The site on this HNH domain-containing protein poses a mixed chemical problem. A loop presents hydrophobic side chains alongside polar backbone groups, and charged residues lie on its flanks. A binder has to cover the greasy surface without burying polar atoms that have no partner.

Target sequence: MGRRKKMPVEVARVVGDRAAGRCEAMVFPVCTGGAEQLHHRKYRSRGGEHTVTNLVFICKACHDWAHAHPKESAEIGLSVHTWQEPGEVPVAYRGRPAVLDDAGGVTYSIMEG

Starting antibody Fv: VH: QITLKESGPTLVKPTQTLTLTCTFSGFSLNTIIVLVSWIRQPPGKALEWLASIYWLGRTYNNPSLKSRLTVTKDTSKNQVVLTMTNMDPVDTATYYCARMAMDPDTFEITAVWGQGTLVTVSS VL: DIQMTQSPSSLSTSVGDRVTITCRASQGINSNVAWYQQKPGKAPKLLIYAASNLASGVASRFSGSGSGTDFTFTISSLQPEDVATYFCQQTYNYHLTFGQGTKLEIK

This is the structural model for those sequences.
């Protein structure tokens, strides 16, 4: 059975609530502030899924930056490799390293940045 | 309180190397939401971005000045250093360092500039 | 490299007038534009970021708009203390290019 792969409504809601209308990446200085586009940290072409841990809601500028800078994106967790699980890879979440969970939780590093 | 102050020579002879130091306090360069830039302004003319240094020690230089610019940091001294080689009278300008940052809680962007230092390049 | 073409280069107008200054980017830069005010002998002051967001502590008569390549900075009603030079700056990439500036004077 081949289902159309579309964004589950609940996933989009949880990610939207987590972002609260503001960019979740904050790649400085390019960030324009608003949550505009859903970005798959593990790309769909690499088996990335529509999951709360794999998605960040970011501004167009941060999204364009992430695609144009694959090495830097991987260093800050905006992109993840095919062998990685997004929920286990820290992301620079609004300037702070954090791990995302499927319930919309954000767990920050206890180490100062 | 965030402060930045430029220091270095105010008079440089043509062909000499300029070294300017930006001494700062009240913030860290080891955060991904802060950058420090060097910007200059010839008297009565436009602002020109020279270089920036970011949280991973990455530097980006104005390509029109190519290899003349080097930016380094010394986090133990809270300093960012600009080196500019082969100075020429056209490089006479006020040189600024500036901190730009985004607040992760309010999402506001702030910019804090040093007072600037006039560097005259003259024989 | 991204060039920012600012116009007009100078403007002389009356207190209370609406002032409009434009910036054009040499390529699409989303909303990645900042606007600065610089008074003589002073460092620049950030007024607007991300094309349209007012910086903290900046008077509401200042505003910005635009996206892509064409950006506008507006003073809704010019005040005597607004005499300054205004600069746009692109923040789309790490080469933080400024426009040429607009010198604003009162008649």
């Amino acid at each position: 059975m081949g289902r159309r792969k579309k964004m589950p409504v609940e996933v989009a809601r949880v990610v939207g609530d987590r972002a609260a209308g503001r960019c979740e990446a904050m790649v400085f200085p390019v960030c324009t502030g608003g949550a505009e586009q859903l970005h798959h940290r593990k790309y769909r072409s690499r088996g990335g899924e529509h999951t709360v841990t794999n998605l960040v809601f970011i501004c167009k500028a941060c999204h364009d930056w992430a695609h144009a800078h694959p090495k830097e994106s991987a260093e800050i967790g905006l992109s993840v490799h095919t062998w990685q699980e997004p929920g286990e890879v820290p992301v620079a979440y609004r300037g702070r390293p954090a791990v995302l969970d499927d319930a919309g939780g954000v767990t920050y590093s206890i180490m100062e940045g | 309180q965030i402060t930045l102050k430029e220091s270095g020579p105010t008079l440089v002879k043509p062909t000499q190397t300029l070294t300017l130091t930006c001494t700062f306090s009240g913030f860290s360069l080891n955060t991904i939401i802060v950058l420090v830039s060097w910007i200059r302004q010839p008297p009565g003319k436009a602002l020109e971005w020279l270089a920036s240094i970011y949280w991973l020690g990455r530097t980006y230089n104005n390509p029109s000045l190519k290899s003349r610019l080097t930016v380094t940091k010394d986090t133990s001294k809270n300093q960012v250093v600009l080196t500019m080689t082969n100075m020429d009278p056209v490089d006479t300008a006020t040189y600024y360092c500036a901190r730009m940052a985004m607040d992760p809680d309010t999402f506001e962007i702030t910019a804090v500039w040093g007072q600037g230092t006039l560097v005259t390049v003259s024989s | 490299d991204i060039q920012m073409t600012q116009s007009p280069s100078s403007l002389s107008t009356s207190v209370g007038d609406r002032v409009t200054i434009t910036c054009r980017a040499s390529q699409g830069i989303n909303s990645n534009v900042a606007w600065y005010q610089q008074k003589p002998g002073k460092a620049p002051k950030l007024l607007i970021y991300a094309a349209s967001n007012l910086a903290s502590g900046v008077a509401s008569r200042f505003s910005g708009s635009g996206s892509g390549t064409d950006f506008t900075f507006t003073i809704s009603s010019l005040q005597p203390e607004d005499v300054a030079t205004y600069f746009c700056q692109q923040t789309y990439n790490y080469h933080l290019t400024f426009g040429q500036g607009t010198k604003l004077e009162i008649k």

Binder residues carry the prefix HC (heavy chain) or LC (light chain), and unprefixed residues belong to the target. Numbering is sequential along each chain and follows no antibody scheme. All structures and binding effects here are computed, not measured.

## Step 1: LC position 91

LC T91H: a better binder in the prediction. The CDR-L3 threonine only grazes P29 and V30, whereas histidine hydrogen-bonds to the P29 backbone. Its longer reach probably lets it satisfy a polar group on the loop. HC I32 also picks up V27, and the substitution is kept.

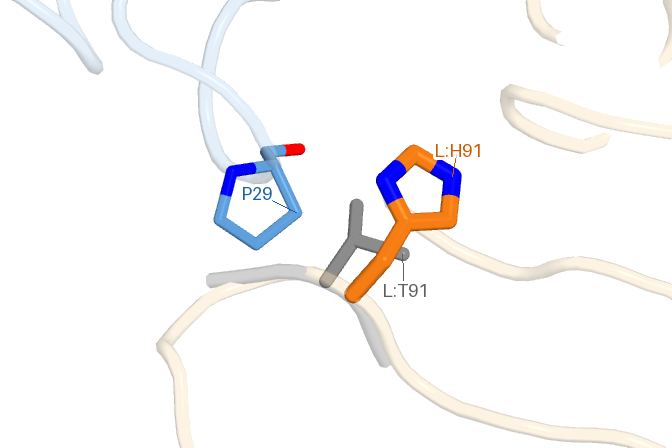
LC T91H beside P29, with the old side chain gray, the new one orange and the target blue. These views use one predicted model apiece and draw its polar contacts as dashes; the text follows the consensus of the predictions, so the two can differ.

## Step 2: HC 33 and 107, LC 94

From what the model says, HC I33N + HC F107Y + LC Y94Q likely enhances binding. HC Y107 keeps the phenylalanine's packing against R22, C23, M26, C31 and G33, and adds hydrogen bonds to R94 and the C23 backbone. LC Q94 gives up P29 and the F28 backbone but hydrogen-bonds to W65, while HC N33 keeps M26 and loses G95. The new polar pairings may explain the gain, though no substitution is isolated. All three carry forward.

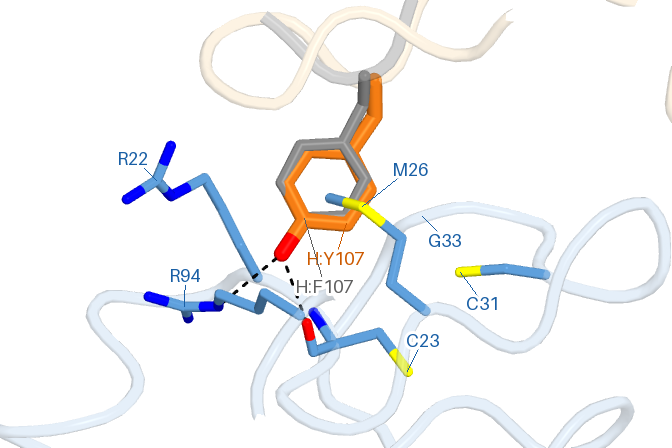
HC F107Y among R22, C23, M26, C31, G33 and R94.

## Step 3: HC 54 and 107, LC 94

The HC Y54K + HC Y107E + LC Q94V form is predicted to grip the target less tightly. HC K54 trades packing on F28 and P29 for a hydrogen bond to the F28 backbone. HC E107 bonds to the loop backbone but loses M26, C31 and R94, and LC V94 leaves W65 for P29. Charged groups may be poor cover for this hydrophobic patch. The set is dropped.

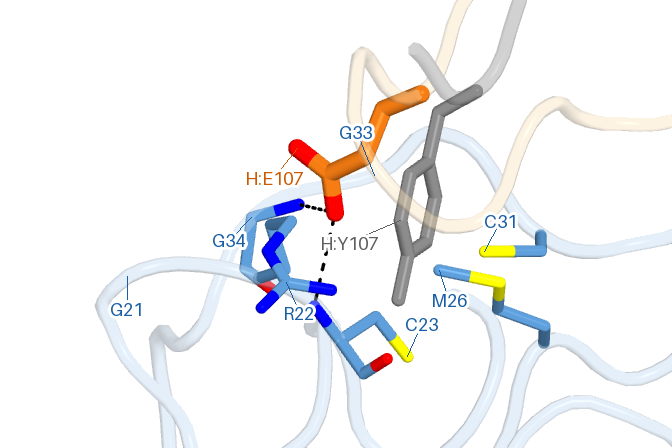
HC Y107E with R22, C23, M26, C31, G33 and G34.

## Step 4: LC position 92

The LC Y92R mutant looks like a step backward in the model. Tyrosine both rests against the helix residue D64 and hydrogen-bonds to it. Arginine makes a salt bridge instead, and packing elsewhere slips, including HC Y54 on P29. Charge pairing apparently does not make up for the ring's fit, so tyrosine stays.

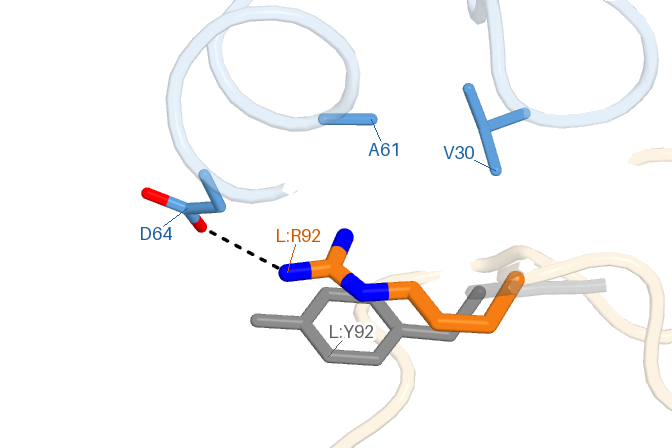
LC Y92R near V30, A61 and D64.

## Step 5: HC 35 and LC 31

Carrying HC L35A + LC S31K, the binder outperforms the best design so far in predicted binding. HC A35 keeps F28 and releases P29, while LC K31 reaches T32 from a position that had no lasting contact. LC Q94 now also engages P29 and the F28 backbone. The smaller alanine may let the loop settle toward the light chain, but either substitution could be responsible. Both are kept.

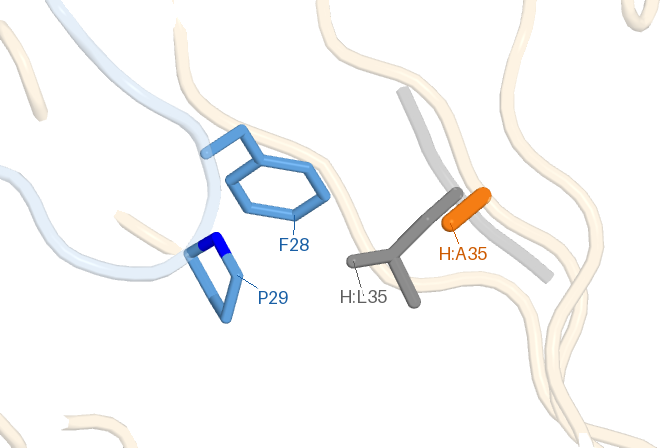
HC L35A next to F28 and P29.

## Step 6: LC position 93

LC N93M: a worse binder, as computed. Both side chains merely skim P29, V30 and H69, and methionine loses a faint touch on W65. The contacts do not explain the decline. Asparagine stays.

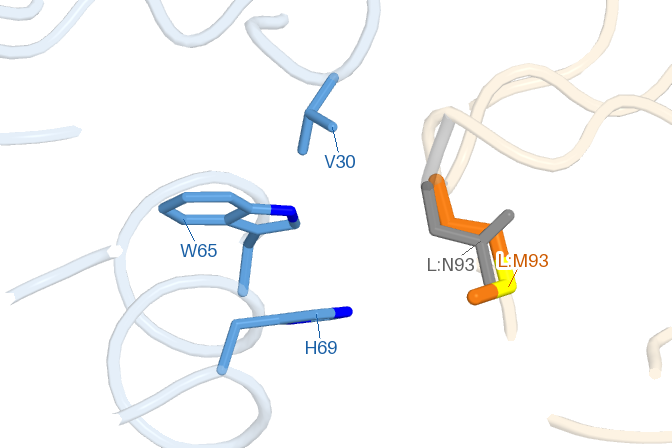
LC N93M near V30, W65 and H69.

## Step 7: HC 32 and LC 91

According to the model, HC I32F + LC H91N likely diminishes binding. HC F32 lies against R96 and M111 as isoleucine does, and LC N91 preserves both the packing and the backbone hydrogen bond at P29. With the same partners at both positions, the cause is unclear. Neither substitution is kept.

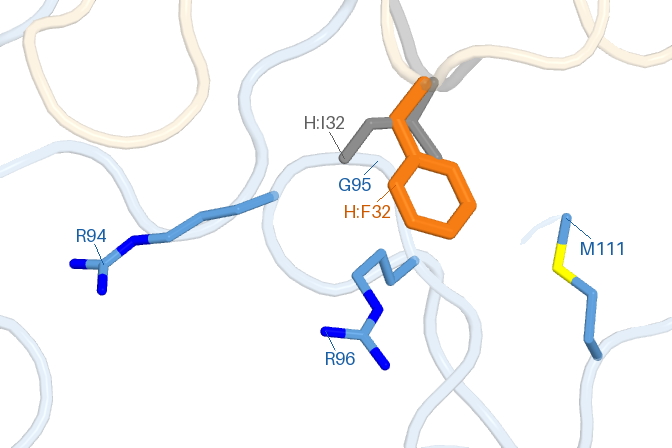
HC I32F with R94, G95, R96 and M111.

## Step 8: HC 33, 58 and 104

The HC N33L + HC R58K + HC P104Y form is expected to grip the target about as tightly as the best design so far. HC L33 gains M26, and HC Y104 leaves M26 for R22 and R94. Meanwhile, HC K58 loses the arginine's salt bridges to E72 and E75 despite having the same charge. Gains and losses may cancel, and the design stays as it is.

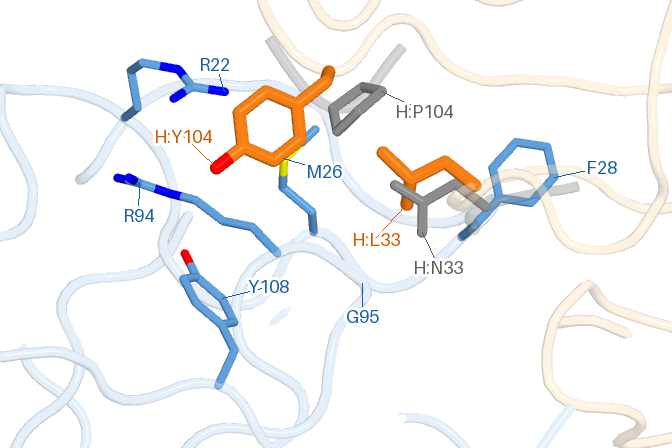
HC P104Y and HC N33L around R22, M26, F28, R94 and G95.

## Step 9: HC 54 and 107

Honestly, the HC Y54P + HC Y107I mutant looks like a wash in the prediction. Proline gives up F28 and P29, and isoleucine retains only R22 and G33. Compensation may come from HC N33, which bonds to the backbone of R94 and G95, and from HC L56, which meets P97. The pair is not adopted, but it suggests that neither tyrosine is indispensable.

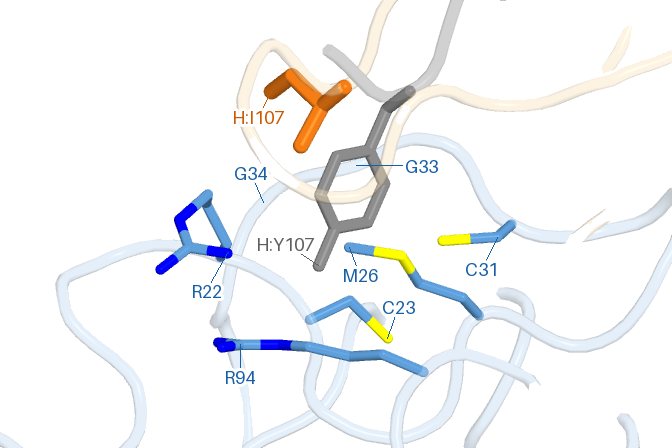
HC Y107I among R22, C23, M26, C31, G33 and R94.

## Step 10: HC 58, LC 31 and 92

With HC R58N + LC K31I + LC Y92N, the binder underperforms the best design so far in modelled binding. HC N58 loses the acidic pair E72 and E75, LC N92 loses D64, and LC I31 still meets T32. The short asparagines seem unable to reach these helix residues, though their separate costs are unknown. The set is dropped.

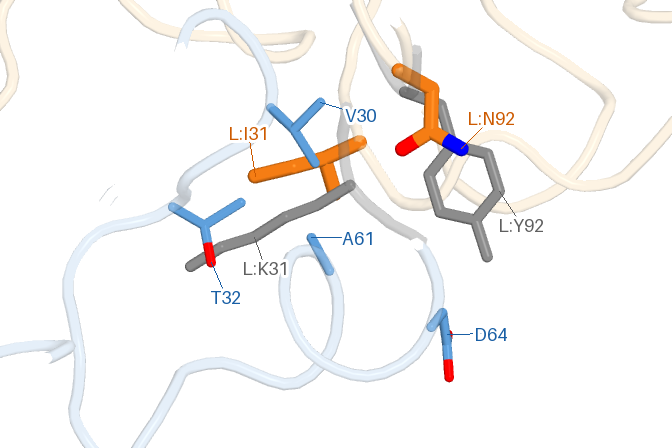
LC Y92N and LC K31I near V30, T32, A61 and D64.

## Step 11: HC 58, LC 91 and 94

HC R58N + LC H91F + LC Q94V: a far worse binder by prediction. The salt bridges to E72 and E75 vanish again. LC F91 shifts to V30 and T32 and loses the bond to the P29 backbone, while LC V94 keeps P29 but no longer bonds to W65 or the F28 backbone. Nonpolar side chains probably leave these polar groups unsatisfied. Nothing carries forward.

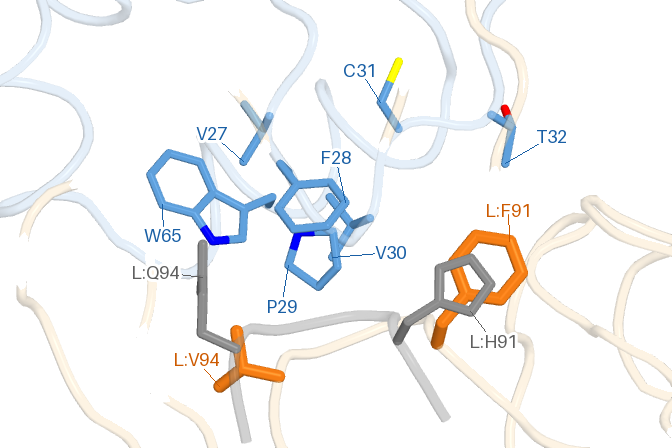
LC Q94V and LC H91F along F28, P29, V30, T32 and W65.

## Step 12: HC 107, LC 30 and 92

The model indicates that HC Y107W + LC N30Y + LC Y92M likely weakens binding. Tryptophan keeps most of the tyrosine's packing but lacks its bonds to R94 and the C23 backbone. LC M92 moves from D64 to V30 and A61, while LC Y30 takes over the D64 hydrogen bond and lies along K60 and A61. That new helix contact seems insufficient, perhaps because HC A35 and HC M100 also lose F28. The set is dropped.

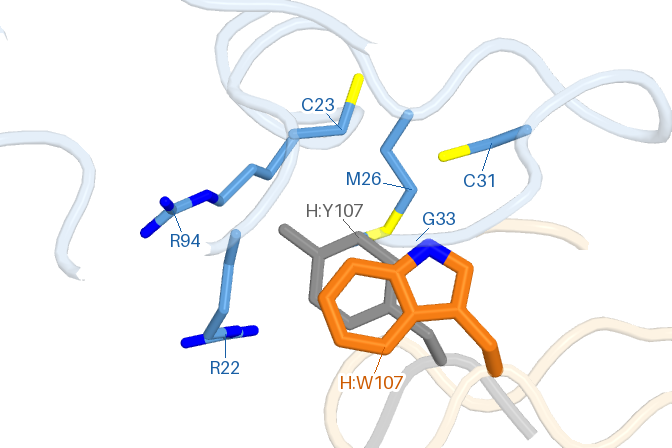
HC Y107W with R22, C23, M26, C31, G33 and R94.

## Step 13: HC 56 and 101

The HC L56N + HC A101I form grips the target more tightly in the model. HC position 56 has no persistent contact before or after, and HC position 101 only brushes F28 in both forms. Elsewhere, HC I109 regains F28 and HC P104 loses M26. Direct contacts do not explain the gain, which may reflect a change in how the binder's loops sit. Both substitutions are kept.

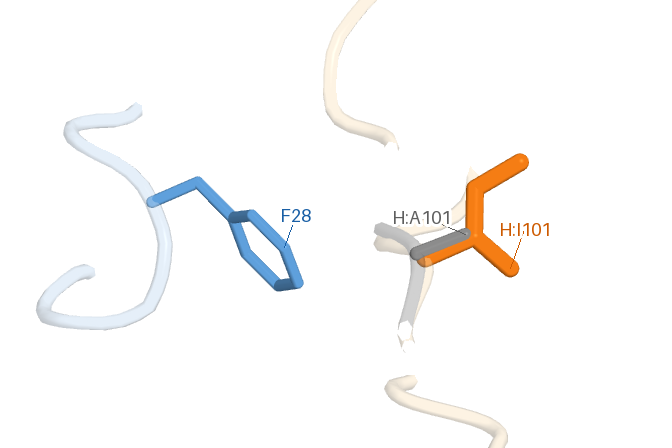
HC A101I beside F28.

## Step 14: HC 54 and LC 94

The HC Y54I + LC Q94M mutant looks like a large step backward in the prediction. HC I54 withdraws from F28 and P29. LC M94 covers F28, P29 and W65 but makes none of glutamine's hydrogen bonds. Because losing HC Y54 is tolerated in step 9, suspicion falls on LC position 94, though this pair cannot prove it. Both are dropped.

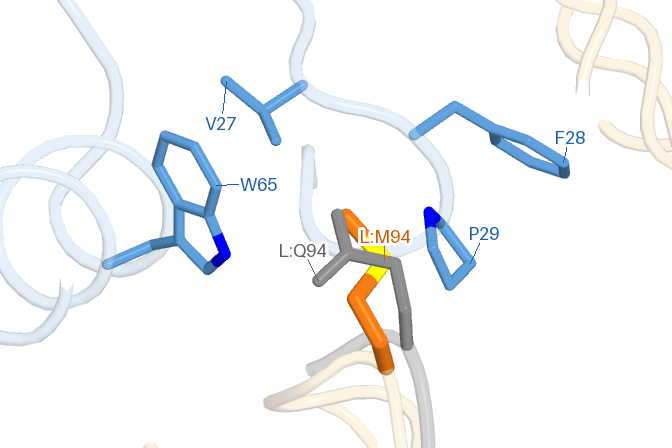
LC Q94M among V27, F28, P29 and W65.

## Step 15: HC 102 and 107, LC 91

Carrying HC M102V + HC Y107H + LC H91V, the binder falls far short of the best design so far in predicted binding. The model cannot place it reliably, so its contacts are unknown. The replaced residues hold much of the loop: HC M102 covers M26, F28 and C31, and HC Y107 and LC H91 bond to its backbone. Disturbing them together may remove too much support. None is kept.

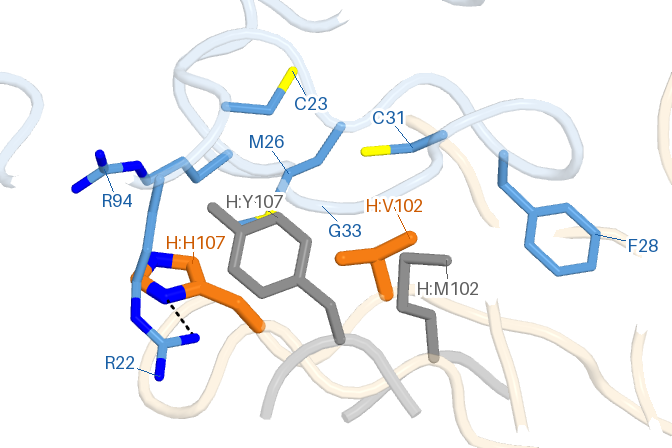
HC Y107H and HC M102V with R22, C23, M26, F28, C31 and R94.

## Step 16: LC 32 and 96

LC N32W + LC L96D: a far worse binder, as modelled. Again, no trustworthy bound arrangement emerges. LC N32 hydrogen-bonds to the V30 backbone, where tryptophan may be too bulky, and LC L96 sits at the edge of P29, where aspartate could bury an unpaired charge. The pair is dropped.

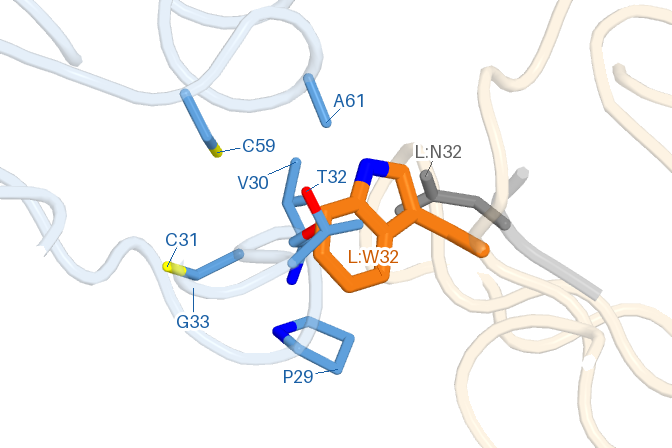
LC N32W laid onto the earlier design's pose, near P29, V30, C31 and T32.

## What the target wants

The best design overall comes from step 13 and is predicted to bind far better than the start, with a confidently modelled interface. It carries HC I33N + L35A + L56N + A101I + F107Y and LC S31K + T91H + Y94Q.

Final sequence: VH: QITLKESGPTLVKPTQTLTLTCTFSGFSLNTINVAVSWIRQPPGKALEWLASIYWNGRTYNNPSLKSRLTVTKDTSKNQVVLTMTNMDPVDTATYYCARMIMDPDTYEITAVWGQGTLVTVSS VL: DIQMTQSPSSLSTSVGDRVTITCRASQGINKNVAWYQQKPGKAPKLLIYAASNLASGVASRFSGSGSGTDFTFTISSLQPEDVATYFCQQHYNQHLTFGQGTKLEIK

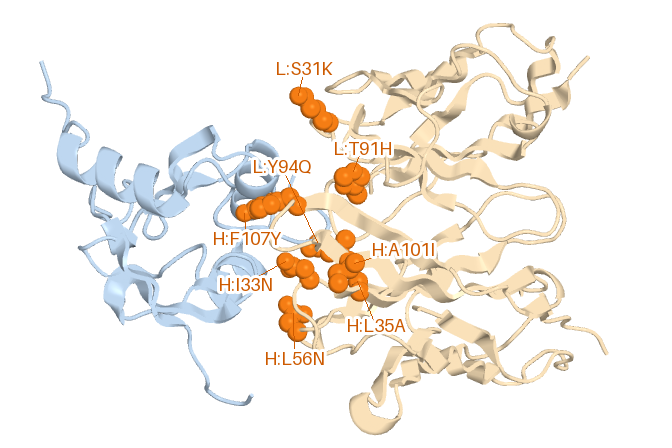
The final complex, with the target pale blue, the binder pale orange and side chains that differ from the start as orange spheres.

The predictions favor hydrophobic cover over M26, F28, P29 and C31, supplied by HC A35, HC Y54, HC M100, HC M102 and HC I109. Beside that cover, they favor polar side chains that pair with the loop backbone: LC H91 at P29, LC N32 at V30, and LC Q94 at F28, where it also bonds to the W65 residue nearby. Only the histidine's benefit is shown by a single substitution.

On the flanks, the model prefers tyrosine at LC position 92 against D64. Arginine at HC position 58 reaches E72 and E75 where lysine and asparagine do not, although one variant holds level without it. Tyrosine at HC position 107 combines broad packing with bonds to C23 and R94, but isoleucine is tolerated in one combination.

The main things to avoid are nonpolar residues at LC positions 91 and 94, arginine at LC position 92 and methionine at LC position 93. Combined substitutions also caution against new charges near F28 and P29, extra bulk at LC position 32 and a shorter side chain at HC position 102.